# Minibinder variants against methyltransferase type 11

Target, bacterial methyltransferase type 11: MENKKNMKKFYDTIAEKYDFIFSLSDVQKNFFQKYITGKKVLDVGAATGNLSKFLKNEGYDVISIDINEKLIEQAREKNVDVKNLDMMRIDELRKFDTIINVGNTLPHLNSKDEIFLFLKKAYSQLENNGKLIIQLGRV

Starting binder: DDFSIYIEWDDDEELDEDEELFAILTKNGKNKLVGPNGEEVEAESFEAEEDGDNLILRFPLPDGSTRTVTIRVN

Predicted complex (target, then binder):
Amino acid sequence: MENKKNMKKFYDTIAEKYDFIFSLSDVQKNFFQKYITGKKVLDVGAATGNLSKFLKNEGYDVISIDINEKLIEQAREKNVDVKNLDMMRIDELRKFDTIINVGNTLPHLNSKDEIFLFLKKAYSQLENNGKLIIQLGRV
Amino acid sequence: DDFSIYIEWDDDEELDEDEELFAILTKNGKNKLVGPNGEEVEAESFEAEEDGDNLILRFPLPDGSTRTVTIRVN
């Protein structure tokens, strides 16, 4: 199966135009401001850093991660530091008040076991009363 | 920190690719689903179950029903 190779090629191809294709709307901004708690935020799958940049400007202490180096380079050009870290390694980070996993990230994991393990890791990395905000859907 | 995740979403309605469903899971607290029209549903817990290629998340509701969401695993 070539889904992973095609997905990498797709994002590599569109990296320079990503912000034209996937912008952060006012509705999305309002959603995150409503549901985020505390100040320490992890943005999983941050891509070009649009959400992370918005949250940093609102005063949040944001750590941002992605694995696509071309998207990370686009974030750097906007002065957003996105770390190259696999979402399955978030247990190497500190704890957070809010962990955000949006942008269709869960369907890209390779198995149900990886999804379950990610959810357990994310839950363990939350402070008490911390929130995990997950985009869910069908592929 | 072992837990099971289940979410049942309206059985007769399938989400479009551009529609978003969010789960807000609170550590040691209540969980919330937020549907594509902004509908909020609060649940006391959640559980996850495998069904073939899918992960099924279930949110038991106070009225005794359960909301279910299917996470596709490909």

All structures and binding outcomes here were computed, and none was checked by experiment.

## 1. Binder positions 14 and 23

With E to I at position 14 and A to V at position 23, binding was predicted to improve. I14 gave up a marginal contact with target R138, while V23 kept alanine's backbone hydrogen bond to target I134 and its packing against L136. Neither edit could be credited separately. Both entered the template, the best design so far.

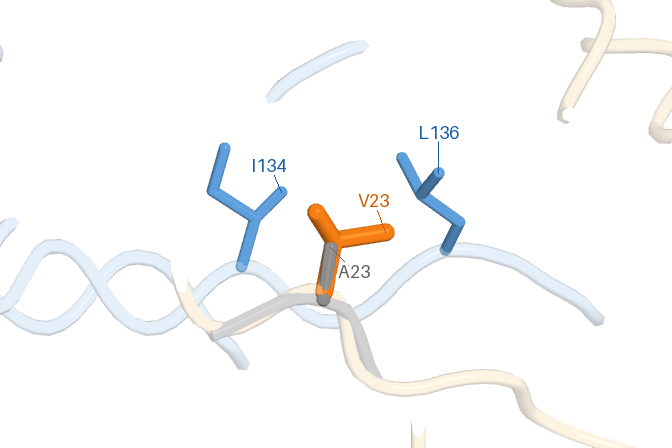
A to V at position 23 beside target I134 and L136, with the old side chain gray, the new one orange and target residues blue. The close-ups each come from a single predicted structure, whose polar contacts are dashed; only those that persist from model to model count as bonds in the text.

## 2. Binder position 25

For L to S at position 25, the predicted result was a loss of binding relative to the template. Serine kept the backbone bond to target L132 but no longer packed against Y123 and L132, suggesting that this strand position needed a hydrophobic side chain as well as backbone pairing.

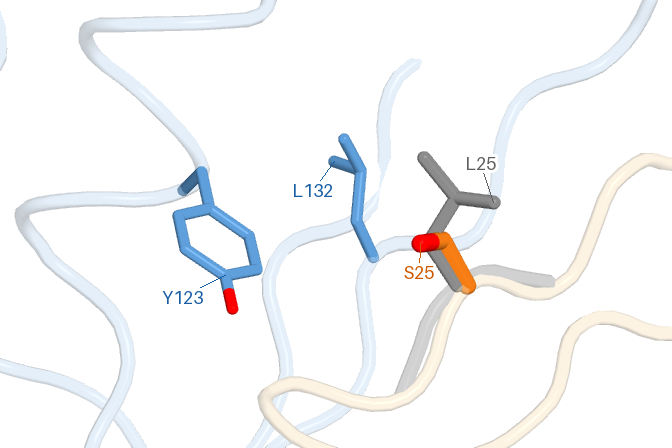
L to S at position 25, with target Y123 and L132.

## 3. Binder positions 27 and 69

The edits were K to N at position 27 and V to W at position 69. Predicted outcome: a large loss of affinity. Binder K27 had hydrogen-bonded to the backbone of target Y123, S124 and L126, while binder V69 had only grazed target L136. The variant could not be placed reliably on the target, so no new contacts explained the loss.

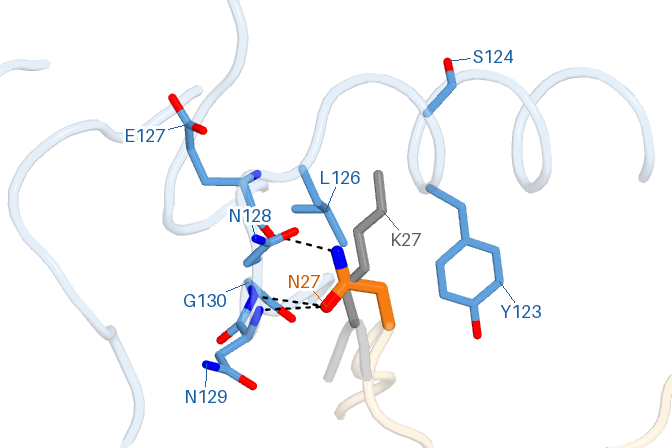
K to N at position 27, with target Y123 through G130.

## 4. Binder position 3

F to L at position 3 yielded a binder expected to grip more firmly than the template. In this loop, phenylalanine had rested against target N3. Leucine lay against target P107, L109 and N110 instead, a patch that apparently suited a smaller aliphatic side chain. The edit was kept.

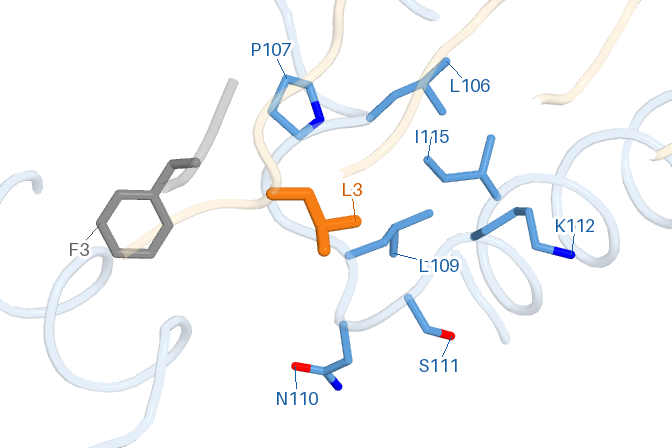
F to L at position 3, with target residues including P107, L109 and N110.

## 5. Binder positions 5 and 27

With I to R at position 5 and K to P at position 27, binding was predicted to suffer. R5 traded hydrophobic packing against target L106, P107 and I115 for contact and a hydrogen bond with H108. P27 still touched target Y123 and L126 but made none of lysine's hydrogen bonds, consistent with proline's lack of donors. Either edit could have been responsible.

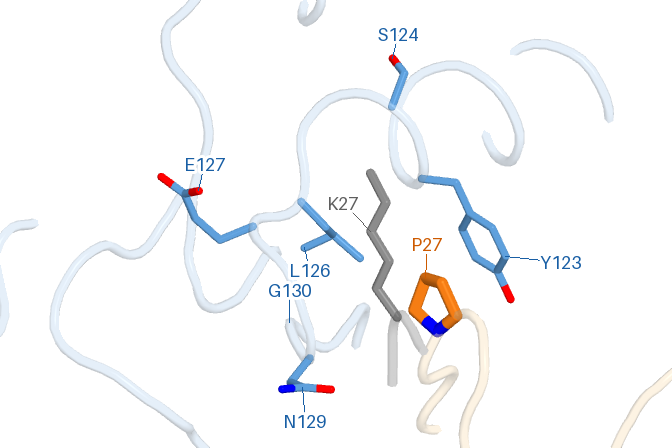
K to P at position 27, with target Y123, S124 and L126.

## 6. Binder positions 5 and 48

The variant with I to V at position 5 and A to Q at position 48 showed a loss in computed binding. Valine, one carbon shorter, lost hold of target L106, P107 and I115. Q48 packed against target F116, which alanine had hardly reached, but that may not have made up for the loss.

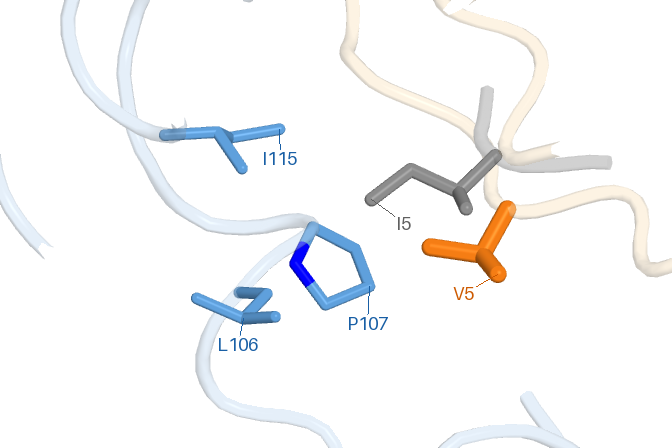
I to V at position 5, with target L106, P107 and I115.

## 7. Binder positions 32 and 53

This variant combined K to M at position 32 with D to E at position 53. Predicted outcome: a gain of affinity. M32 lay against target Y35 as lysine had, and position 53 still only brushed target K112. Nearby, binder E50 gained packing against target F116. Uncharged methionine may have suited the tyrosine ring better, though the edits were not separated. Both were carried forward.

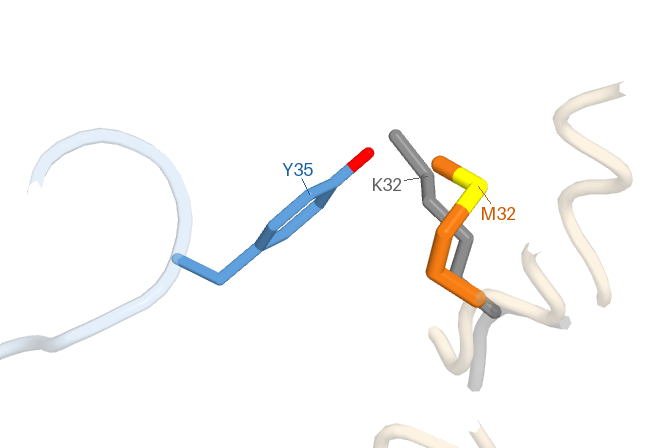
K to M at position 32, with target Y35.

## 8. Binder positions 23 and 32

V to F at position 23 and M to L at position 32 gave a binder modelled to hold far less firmly. F23 kept its backbone bond and added packing against target I134, while L32 lost target Y35. Binder D2 and L3 also lost contacts with target P107 and H108, so a bulky ring in the pairing strand may have shifted the binder.

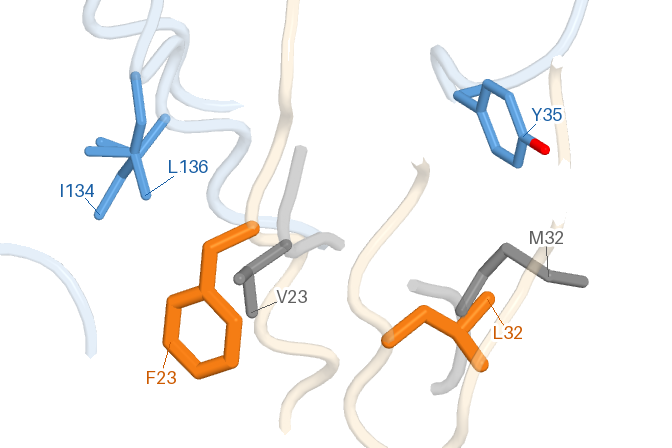
V to F at position 23 and M to L at position 32, with target Y35, I134 and L136.

## 9. Binder positions 27 and 28

With K to E at position 27 and N to D at position 28, binding was predicted to be severely compromised. Glutamate could not replace lysine as a hydrogen-bond donor to the backbone of target Y123, S124 and L126, although it bonded to that of N129. D28 lost asparagine's hydrogen bond to target N128, which probably added to the cost.

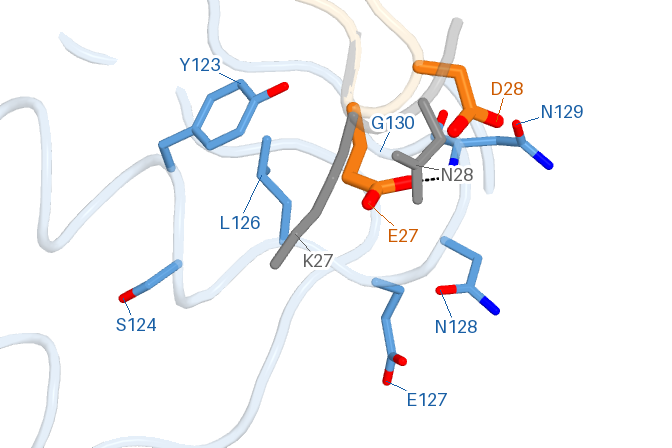
K to E at position 27 and N to D at position 28, with target Y123 through G130.

## 10. Binder positions 1 and 27

For D to R at position 1 with K to E at position 27, predicted binding fell below the template's. R1 gained a backbone hydrogen bond to target N3. E27 kept its packing against target Y123 and L126 but lost lysine's side-chain bonds, which seemed to matter more than relieving the like-charge pairing with target K95.

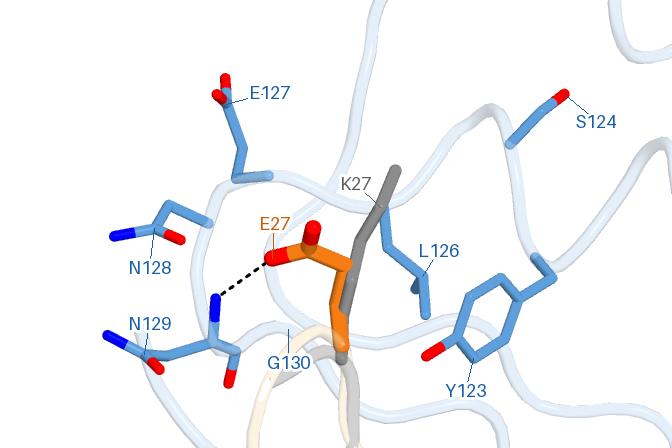
K to E at position 27, with target Y123 through G130.

## 11. Binder position 1

The only edit was D to R at position 1. Predicted outcome: essentially no change in affinity. Aspartate had skimmed target E2 and N3, and arginine found no lasting partner. This pointed to E27 as the cause of the previous loss. The template stayed as it was.

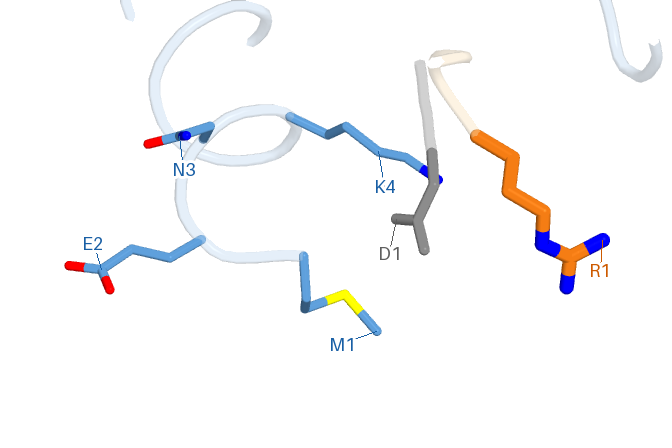
D to R at position 1, with target M1 through K4.

## 12. Binder positions 25 and 27

L to Y at position 25 and K to R at position 27 produced a binder expected to grip far less firmly. Y25 packed against target Y123 and L126 but no longer L132. R27 kept the positive charge yet lost the bonds to the backbone of target Y123 and S124. Binder D2 and L3 lost contacts too, suggesting that the larger side chains, singly or together, disturbed the fit.

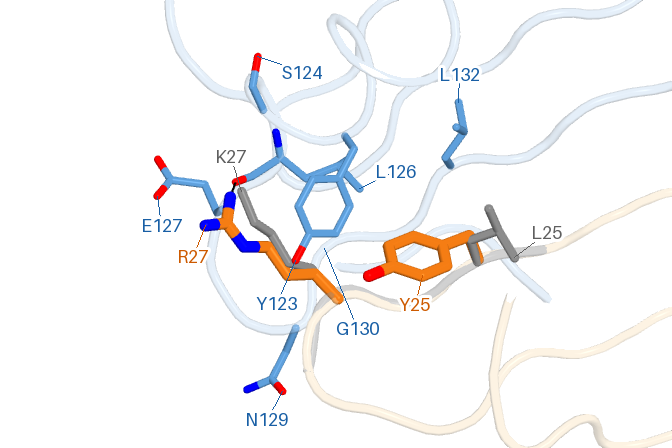
L to Y at position 25 and K to R at position 27, with target Y123, S124, L126 and L132.

## 13. Binder positions 1 and 48

With D to R at position 1 and A to I at position 48, binding was predicted to strengthen. R1 remained peripheral, whereas I48 packed against target F116, where alanine had scarcely reached. Since R1 alone had been neutral, the gain probably came from a larger hydrophobic side chain meeting the aromatic ring. Both edits joined the template.

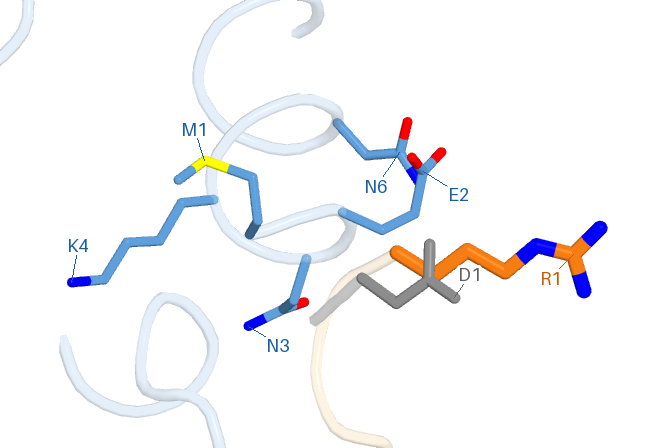
D to R at position 1, with target E2, N3 and N6.

## 14. Binder positions 21 and 27

For L to I at position 21 with K to E at position 27, computed binding was about level with the template. I21 kept the backbone bond to target L136 and added packing against it, while E27 again lacked lysine's side-chain bonds. The two effects may have cancelled. Neither edit was kept.

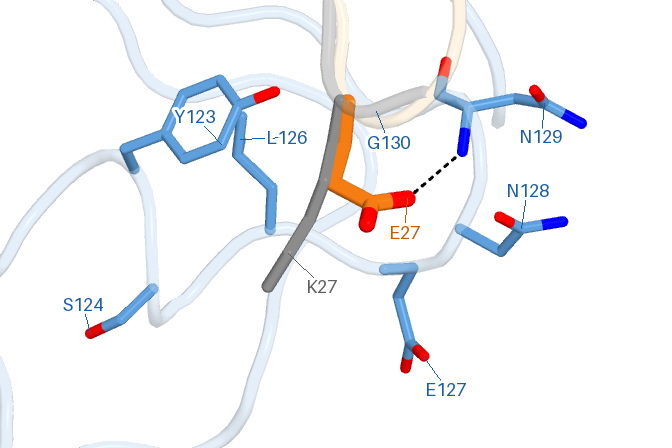
K to E at position 27, with target Y123 through G130.

## 15. Binder position 27

K to E at position 27 was made alone. Predicted outcome: a loss of affinity. Backbone pairing with target N129 and G130 survived, but the bonds to target Y123, S124 and L126 did not. Lysine's amine probably suited the exposed carbonyls at the end of that target helix better than a carboxylate could.

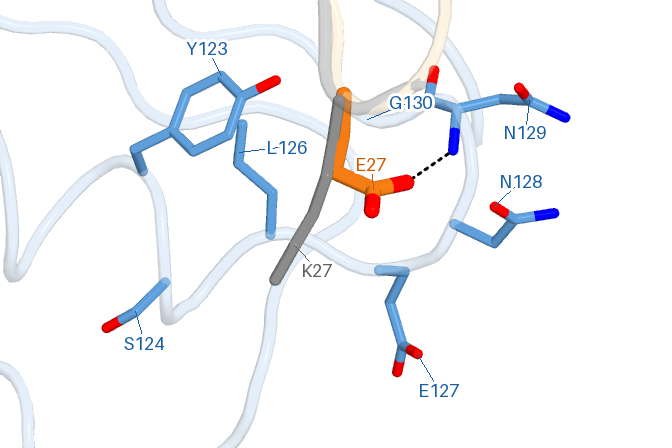
K to E at position 27, with target Y123 through G130.

## 16. Binder positions 21 and 22

L to Q at position 21 and F to Y at position 22 yielded a binder with a much weaker predicted grip. Q21 kept its backbone bond to target L136 and packed against it, and Y22 retained target F31 and Q135, so local contacts did not explain the drop. Both edits added polarity, and farther away binder L3 lost target L109 and N110.

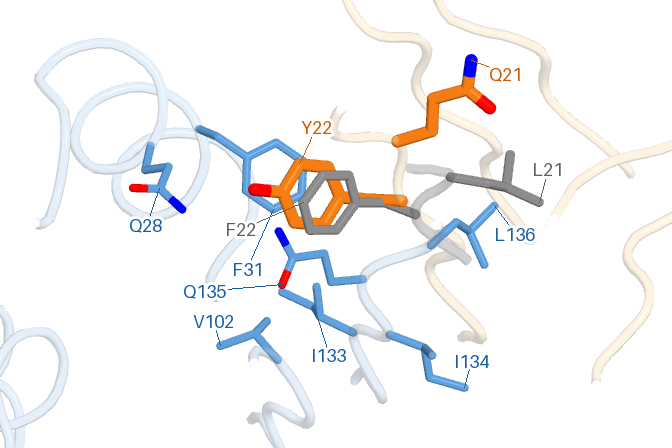
L to Q at position 21 and F to Y at position 22, with target F31, Q135 and L136.

## 17. Binder positions 22 and 55

With F to T at position 22 and L to V at position 55, binding was predicted to be largely untouched. T22 still met target F31 and Q135, and V55 still met target K112, I115 and F116, so the smaller side chains apparently sufficed. The template was unchanged.

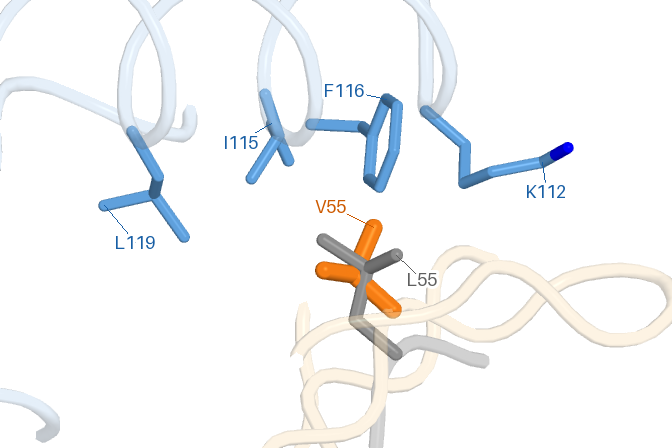
L to V at position 55, with target K112, I115, F116 and L119.

## 18. Binder positions 21 and 22

For L to I at position 21 with F to T at position 22, modelled binding roughly matched the template's. I21 added packing against target L136, while T22 kept target F31 but lost Q135, possibly an even trade. Neither edit was carried forward.

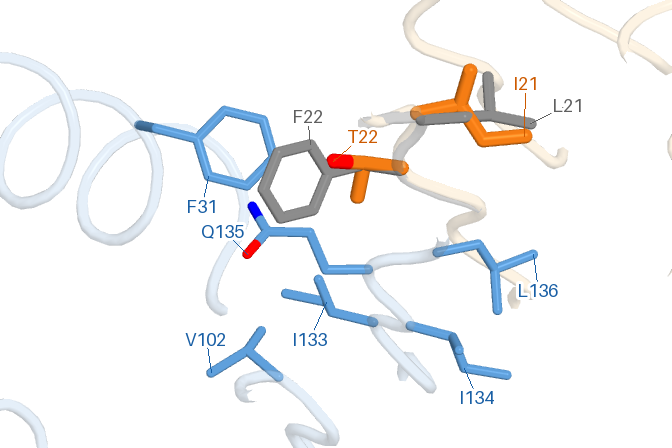
L to I at position 21 and F to T at position 22, with target F31, Q135 and L136.

## Final design and what the predictions favored

Variant 13 was the best overall and was predicted to bind far better than the starting binder. Its accumulated edits gave it R1, L3, I14, V23, M32, I48 and E53.

Final binder: RDLSIYIEWDDDEILDEDEELFVILTKNGKNMLVGPNGEEVEAESFEIEEDGENLILRFPLPDGSTRTVTIRVN

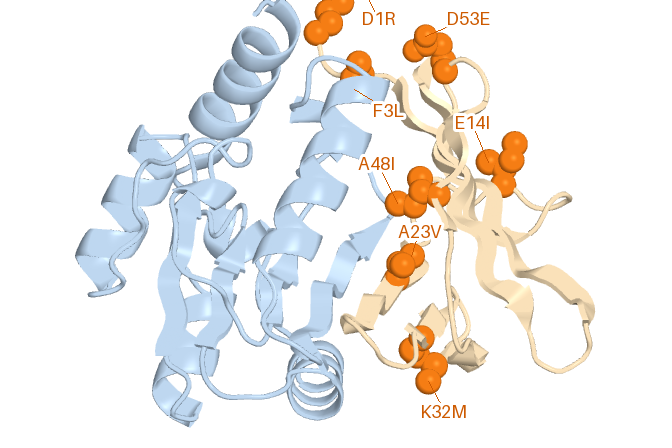
The final complex, with the target pale blue, the binder pale orange and side chains that differ from the start as orange spheres.

The predictions favored a binder strand, positions 21 to 27, paired through its backbone with the target between N129 and L136. Along it they preferred a small hydrophobic residue at 23, leucine at 25 against target Y123 and L132, and lysine at 27 bonding to the backbone of target Y123, S124 and L126. Around the strand they favored nonpolar packing: binder L3 and I5 by target P107, binder M32 on target Y35, and binder I48 and L55 on target F116. Position 1 accepted either charge, and isoleucine at 21, threonine at 22 and valine at 55 were tolerated in the pairs tried.

The clearest things to avoid were serine at 25 and glutamate at 27. Paired edits, where blame was less certain, also argued against other replacements of K27, aromatic bulk at 23, 25 or 69, valine or arginine at 5, aspartate at 28, leucine at 32, and glutamine at 21 together with tyrosine at 22.